Designing a minibinder against a Kribbella glycan-binding domain protein

This site mixes small nonpolar side chains and prolines with charged residues and exposed backbone. A binder must cover the greasy surface while compensating the polar groups it takes out of water. The target is a NADase-type glycan-binding domain-containing protein from Kribbella, possibly just one domain of it, and the binder has 90 residues.

Target sequence: MDGVHKVQDQFAEPLQVRPTASKASGVAGKQEAQLAFDGARNTYWGAPRTGKTAKPVPWVTAGFRSPINLTAFTIYAGVAPETPKYVAGPRPAEIELTVITGGEPVIQRFTLKDVPAKQEFKLKVDDARAVQVAVVRTIAPTRSTLTAIAELEFFARR

Starting binder: QERFYLIIIELNDDLTEEEREQLGENVKIVAKKYVRLIKKKGKLYLVMVFDNEEEAKEFKEEFEGVVSFKSLNKKELKKALEKLEKENEQ

The two are predicted to dock like this:
């Protein structure tokens, strides 16, 4: 009898949903788009960089096998702190998410802290089919050929 | 014999005061590699020590503004870092 009640407690928390497809505006060297989604912070997607402004605006898109009810995402901007490159390298300061749904896309901007740590942001977008993350502003202490995102993770309610 | 790769790179001169302050905090956080912010003749530089030649070479290829790239043993590295600290205007 009571065992049935406790089984349902396991579904109360948000679930991480891994993308099944990825695409990027461009790739610097071997820093492919899927490296931002592989769960390893010692790998990263490198967006090619032109000048000090974000033009053309670099973006990476995650696609999901089935629609999800998106509740949060996390981002690890730049490269991991295990390398001096974090401090020197261009990294996102502001991103714009475009969430593709069955209806109108949902567009929202997020300002990042400049920290070598994972950052979590809340949002609520039902029927999310894909998420494009565009880097609309960067922190660039030096000149480099790329802007890095080490990790993007997405979370959904059941 | 253990080799270290000392890289000095010039920072962009259009950093805001807030960006420079945050950069200083980030230097303190990068625990596994030597990274130091120095000022010399009014310009800001990052001093970085790599213990892997391929990583150092990749950095030099990826970044513009590298003003020094040296392969040093531990004794030479200690002397170079001590000299940079004495010349630091901060």
């Amino acid at each position: 009898m009571d065992g049935v009640h406790k089984v349902q407690d396991q579904f109360a928390e948000p679930l991480q949903v891994r993308p099944t497809a990825s695409k990027a505006s461009g790739v610097a060297g071997k820093q492919e788009a899927q490296l931002a989604f592989d769960g390893a912070r010692n790998t990263y997607w490198g967006a090619p960089r032109t000048g000090k402004t974000a033009k053309p605006v670099p973006w990476v898109t995650a696609g999901f096998r089935s629609p999800i009810n998106l509740t949060a995402f996390t981002i690890y901007a730049g490269v991991a702190p295990e390398t001096p490159k974090y401090v020197a390298g261009p990294r996102p300061a502001e991103i714009e998410l475009t969430v593709i749904t069955g209806g109108e896309p949902v567009i929202q901007r997020f300002t990042l802290k400049d920290v070598p740590a994972k950052q979590e942001f809340k949002l609520k977008v039902d029927d999310a089919r894909a998420v494009q993350v565009a880097v609309v502003r960067t922190i660039a202490p030096t000149r480099s050929t790329l802007t890095a995102i080490a990790e993007l993770e997405f979370f959904a309610r059941r | 014999q253990e080799r270290f790769y000392l890289i000095i790179i010039e920072l962009n001169d259009d950093l805001t005061e807030e960006e420079r302050e945050q950069l200083g905090e980030n230097v303190k956080i990068v625990a596994k590699k030597y990274v130091r912010l120095i000022k010399k003749k009014g310009k800001l530089y990052l001093v970085m020590v790599f213990d892997n030649e391929e990583e150092a070479k990749e950095f030099k290829e990826e970044f513009e503004g590298v003003v020094s790239f040296k392969s040093l043993n531990k004794k030479e590295l200690k002397k170079a870092l001590e000299k940079l600290e004495k010349e630091n205007e901060q």

All structures and binding effects described here are computed; none is measured. Each design makes substitutions in the running best, initially the starting binder. Residues belong to the binder unless called the target's.

1. Would swapping the running best for D14Y+V27E improve our hit? Prediction: No, a large setback. Loop residue D14 forms a salt bridge with target K52, and V27 in the first helix grazes target V87. The variant cannot be placed reliably. Losing the charge pair or putting a carboxylate beside valine could each be responsible.

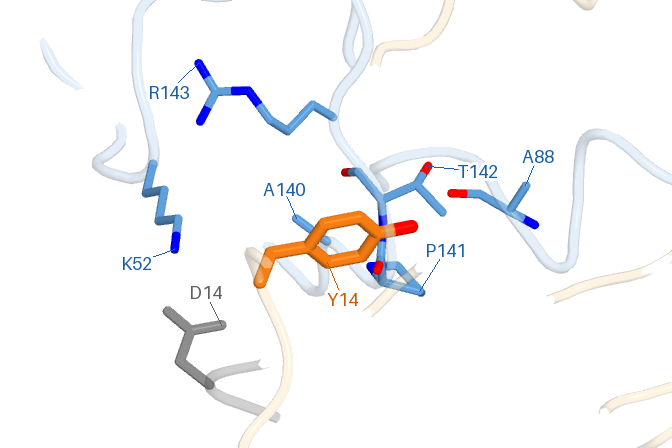
D14Y laid onto the earlier pose near target K52 and P141, with the old side chain gray, the new one orange and target residues blue. The close-ups each come from a single predicted structure, whose polar contacts are dashed; a bond that most other predictions lack is treated as absent in the text.

2. Is F63Y expected to gain affinity? Prediction: No, affinity falls. Loop residue F63 lies against target K85, A88, G89 and S144, and tyrosine keeps all but K85. Its added hydroxyl may be hard to accommodate here.

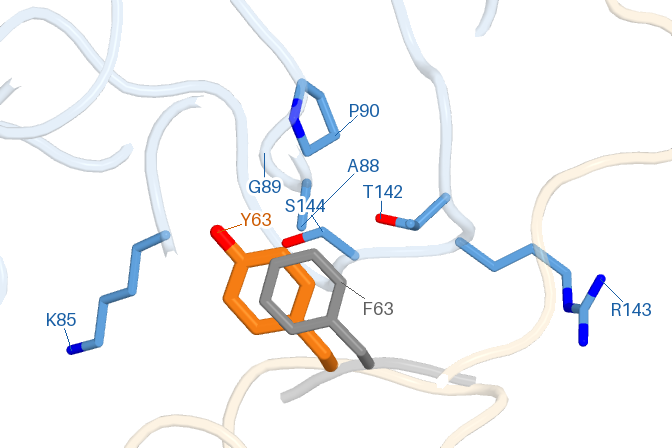
F63Y with target K85, A88, G89 and S144.

3. Does N12G+V30Q damage the interface? Prediction: Yes, binding likely suffers badly. Glycine keeps the loop's main-chain hydrogen bond with target P141, but loses N12's bond to the target A140 backbone and its packing against target P141 and T142. Q30 still touches target V87 and adds a bond to the target P81 backbone. The missing asparagine is a plausible cause, though the two effects are not separated.

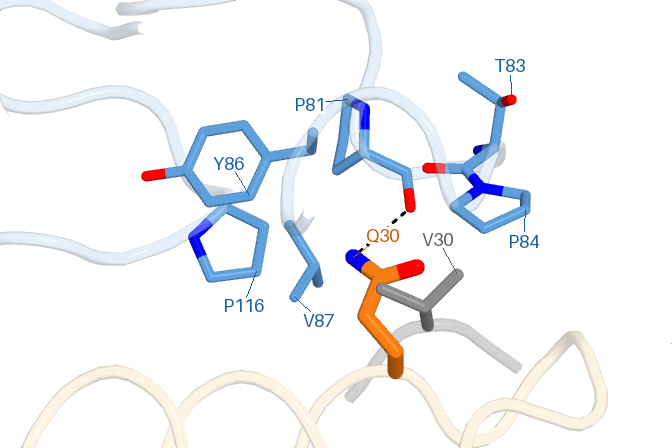
V30Q with target P81, P84 and V87.

4. Should I prioritize E64K when choosing binders to make? Prediction: No particular reason; binding is about the same. Loop residue E64 meets target R143 through a salt bridge, a main-chain hydrogen bond and packing, whereas lysine hardly reaches it. That pairing may be worth little, or new contacts from N12 and V30 may compensate.

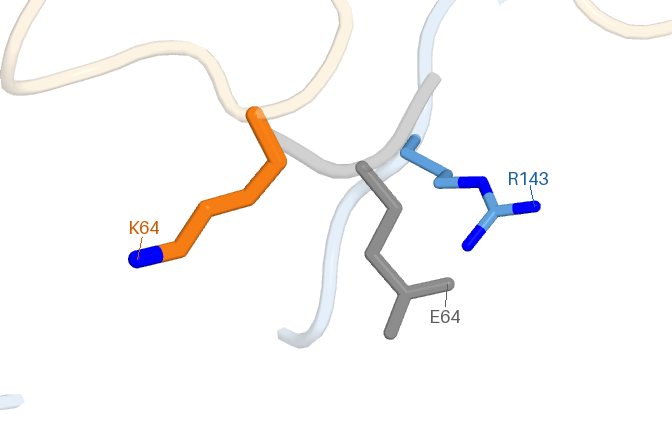
E64K with target R143.

5. How does I9R rate as a modification? Prediction: Very harmful, most likely. I9, on the first strand, rests against target T142, and with arginine no dependable bound arrangement emerges. A long, charged side chain probably fits poorly where a compact hydrophobic one sits.

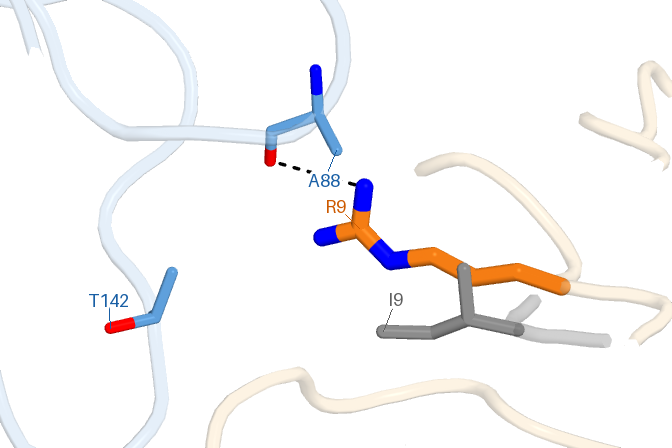
I9R with target A88 and T142.

6. Is N26W+L46V expected to bind better or worse than the running best? Prediction: Far worse. N26 in the first helix hydrogen-bonds to target D114 and touches target Y86, while L46 on the third strand covers target V87 and A88. The variant's placement is uncertain. Tryptophan may crowd its site, valine may leave a gap, or both.

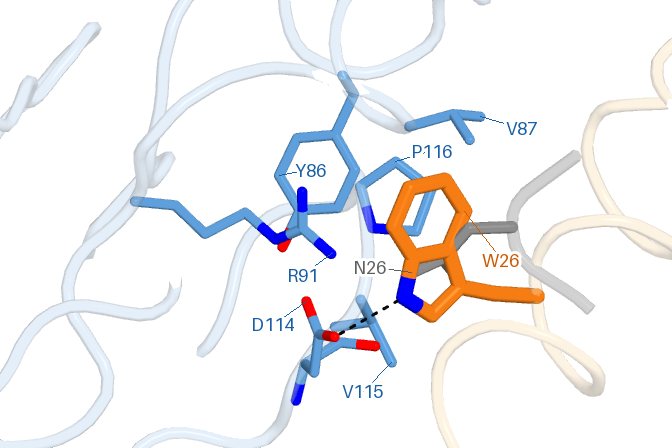
N26W with target Y86, V87 and D114.

7. Would replacing the running best with N12P be an improvement? Prediction: No, a large setback. Proline touches target P141 and R143 but loses the hydrogen bonds to target A140 and P141, and L11 and L23 lose their packing too. Having neither a backbone NH nor a side-chain amide, proline probably cannot fasten the two loops together.

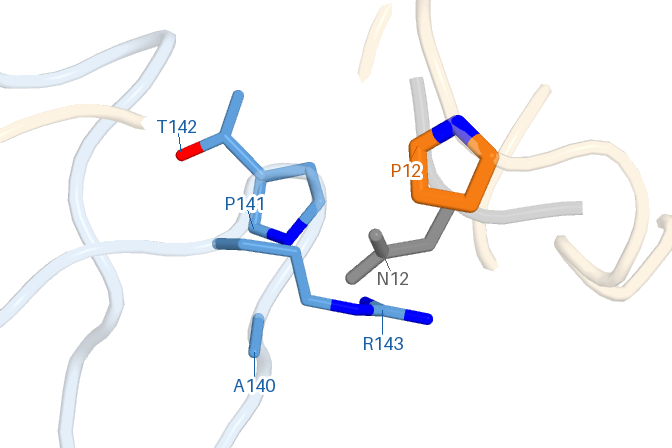
N12P with target A140, P141, T142 and R143.

8. Is F59N a gain-of-affinity substitution in the model? Prediction: No, it reduces affinity. F59 in the second helix lies across target K85 and A88, while asparagine reaches only K85. The broad face of a ring probably covers this target helix better than a small amide does.

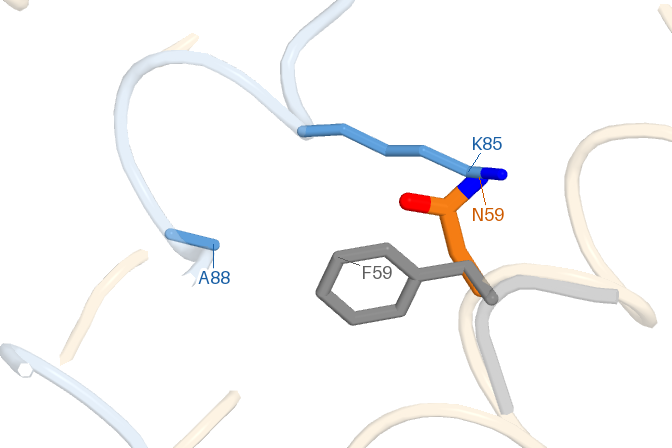
F59N with target K85 and A88.

9. Does N26H damage the interface? Prediction: No, binding likely holds. Histidine keeps a hydrogen bond to target D114, loses the one to its backbone, and adds a bond to target Y86 and packing with target V87 and R91. The extra contacts bring no clear gain, so N26 stays.

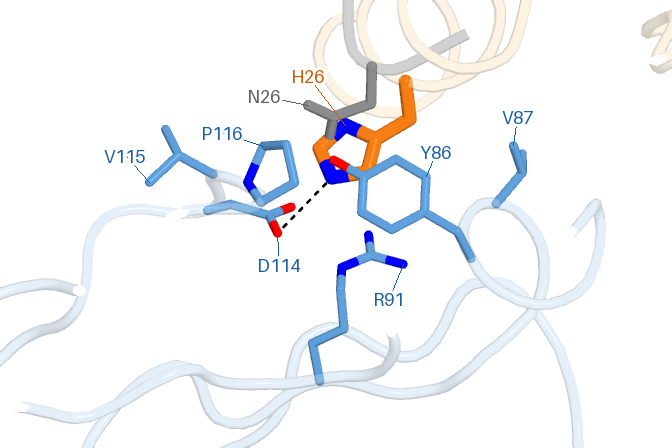
N26H with target Y86, V87, R91 and D114.

10. Should I prioritize L23Q? Prediction: Yes, binding rises. L23 in the first helix makes nonpolar contact with target V87 and P141. Glutamine still lies against target V87 and now hydrogen-bonds to its backbone and to target R91. The amide seems to satisfy polar groups that leucine cannot, although nearby packing also changes. L23Q is carried forward in the new running best.

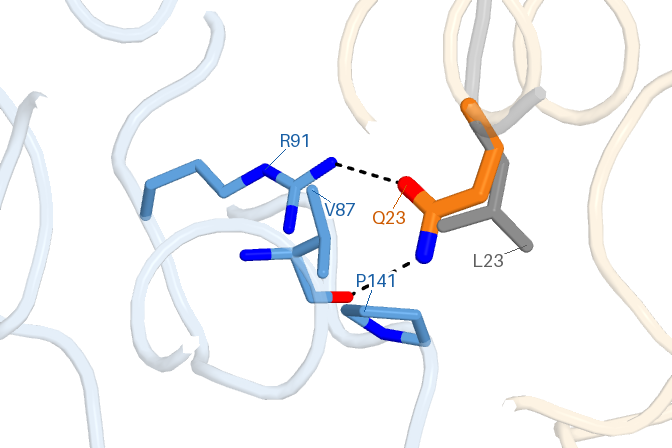
L23Q with target V87, R91 and P141.

11. How does L15K+F59Q rate as a modification? Prediction: Very harmful, most likely. Loop residue L15 touches target P141, and F59 covers target K85 and A88. The variant yields no trustworthy complex. Both substitutions make a nonpolar contact polar, and design 8 suggests that losing the ring contributes.

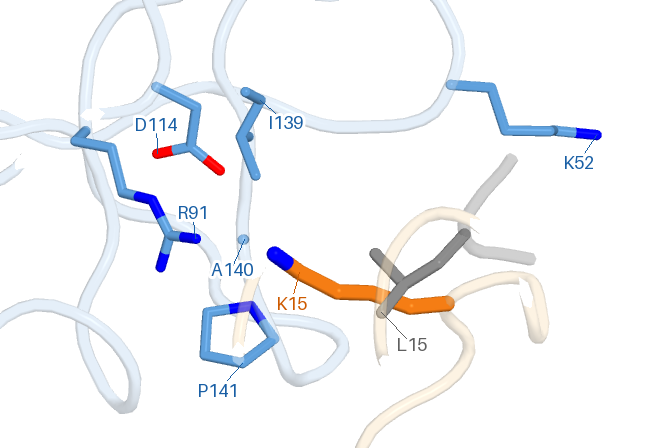
L15K with target K52, I139 and P141.

12. Is F63T expected to bind better or worse than the running best? Prediction: Neither, it is about the same. Threonine gives up the ring's packing with target K85, A88 and G89, only brushing A88, and E62 loses its salt bridge to target K85. The ring appears dispensable, so design 2 more likely reflects a poor fit of tyrosine than a lost contact. F63 stays.

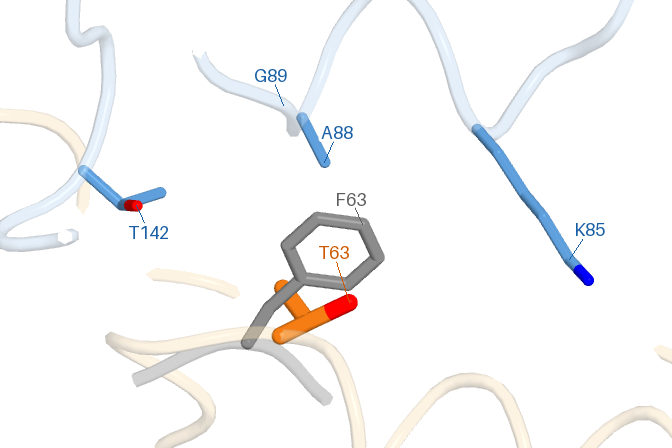
F63T with target K85, A88 and G89.

13. Would swapping the running best for N12L+E19L improve our hit? Prediction: No, a large setback. L12 keeps the main-chain bond with target P141 but cannot make asparagine's bonds to the backbone of target A140 and T142. Residue 19 moves from target I139 to target V87 as the binder shifts, and D14 parts from target K52. Either substitution could drive the shift.

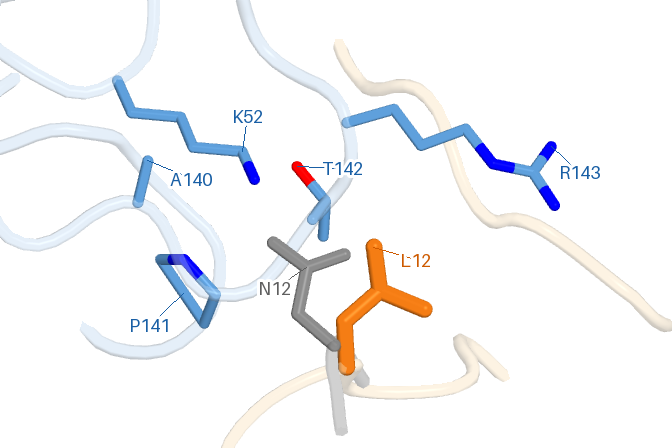
N12L with target A140, P141, T142 and R143.

14. Is E19I+E58M expected to gain affinity? Prediction: No, affinity drops sharply. E19 in the first helix touches target I139, and E58 in the second forms a salt bridge with target K85. No reliable binding geometry is found for the variant. Removing two acids may weaken attraction to a site rich in lysine and arginine.

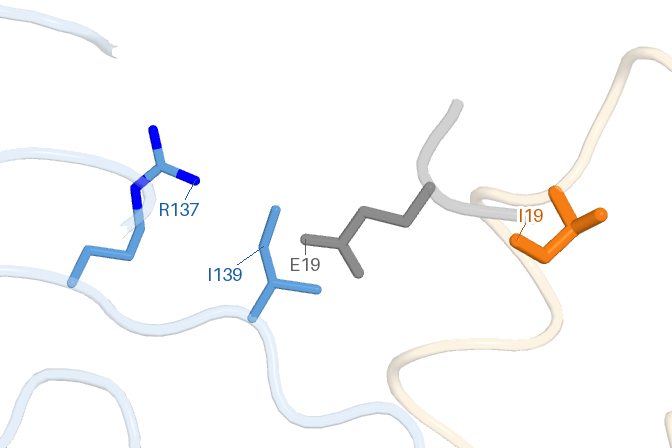
E19I laid onto the earlier pose, with target R137 and I139.

15. Does E62Y damage the interface? Prediction: Yes, binding likely suffers badly. E62 in the second helix hydrogen-bonds to target Y44 and pairs with target K85. Tyrosine instead touches target L146 and bonds through its backbone to target S144. Since design 12 loses the same salt bridge harmlessly, the ring's bulk may matter as well as the missing charge.

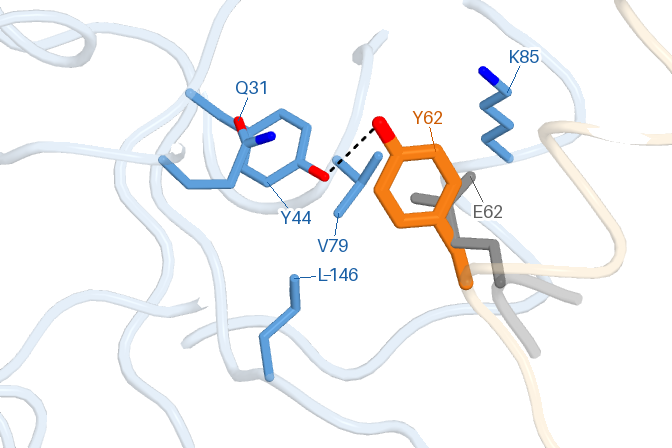
E62Y with target Y44, K85 and L146.

16. Should I prioritize L11H+F59Y? Prediction: Yes, binding rises greatly. H11 keeps leucine's contact with target P141 and adds a hydrogen bond to its backbone. Y59 stays against target K85, bonds to its backbone, and trades contact with target A88 for target P84. Elsewhere, E19 gains a salt bridge with target R137, while L15 leaves target P141. Both new rings plausibly help by combining packing with a backbone bond, but neither can be credited alone. The pair joins L23Q in the running best.

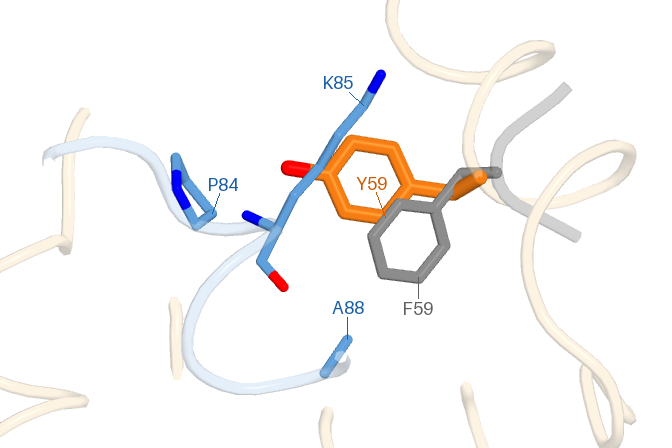
F59Y with target P84, K85 and A88.

17. How does K32V rate as a modification? Prediction: Very harmful, most likely. Loop residue K32 only grazes target P84, yet the valine variant cannot be positioned with any certainty. So faint a contact does not explain the result.

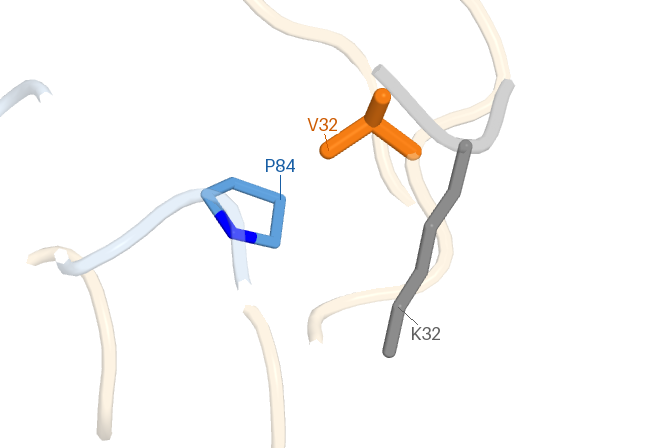
K32V laid onto the earlier pose, with target P84.

18. Is Q22R expected to bind better or worse than the running best? Prediction: Neither, it is about the same. At this position in the first helix, both side chains lie against target D114 and hydrogen-bond to its backbone. Arginine forms no salt bridge and seems simply to do glutamine's job, so Q22 stays.

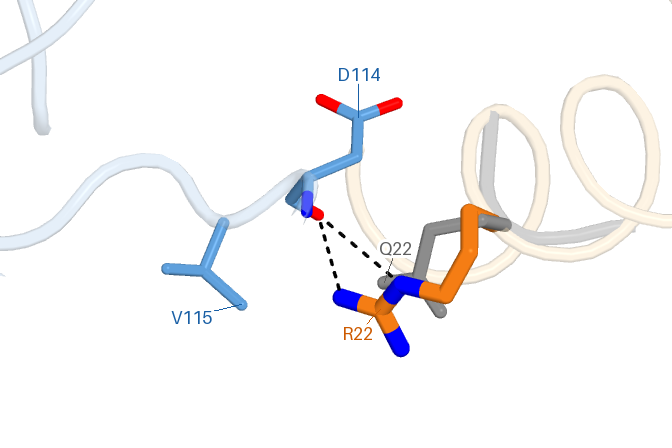
Q22R with target D114 and V115.

The overall best is design 16, carrying L11H+L23Q+F59Y. It is predicted to bind far better than the starting binder, and its interface is modelled with confidence.

Final binder: QERFYLIIIEHNDDLTEEEREQQGENVKIVAKKYVRLIKKKGKLYLVMVFDNEEEAKEYKEEFEGVVSFKSLNKKELKKALEKLEKENEQ

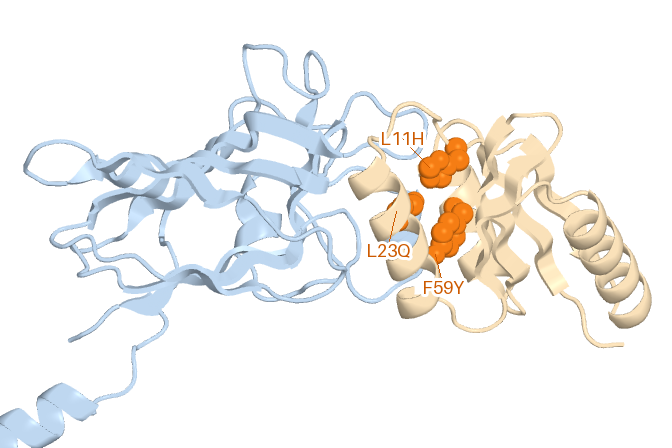
The final complex, with the target pale blue, the binder pale orange and the side chains changed by L11H+L23Q+F59Y as orange spheres.

The predictions favor side chains that pack against this target while hydrogen-bonding to its exposed backbone. Along the target helix from P84 to A88, that means glutamine at binder position 23 and an aromatic ring at 59, surrounded by nonpolar V27, V30, V35, L46 and M48. Along the target loop from A140 to R143, it means asparagine at 12, supported by hydrophobic I9. Histidine at 11 and tyrosine at 59 are favored as a pair, one at each patch.

Around these patches, the best model sets binder acids E10, D14 and E19 against target R143, K52 and R137 respectively, and E58 and E62 against target K85. Polar side chains at 22 and 26 meet target D114, with arginine and histidine respectively tolerated. F63T and E64K also appear acceptable.

The predictions argue against arginine at 9, proline at 12, valine at 32, a small amide at 59, and tyrosine at 62 or 63. Other replacements of N12, hydrophobic replacements of the acids at 14, 19 and 58, and N26W+L46V also look risky, though that evidence comes only from paired substitutions.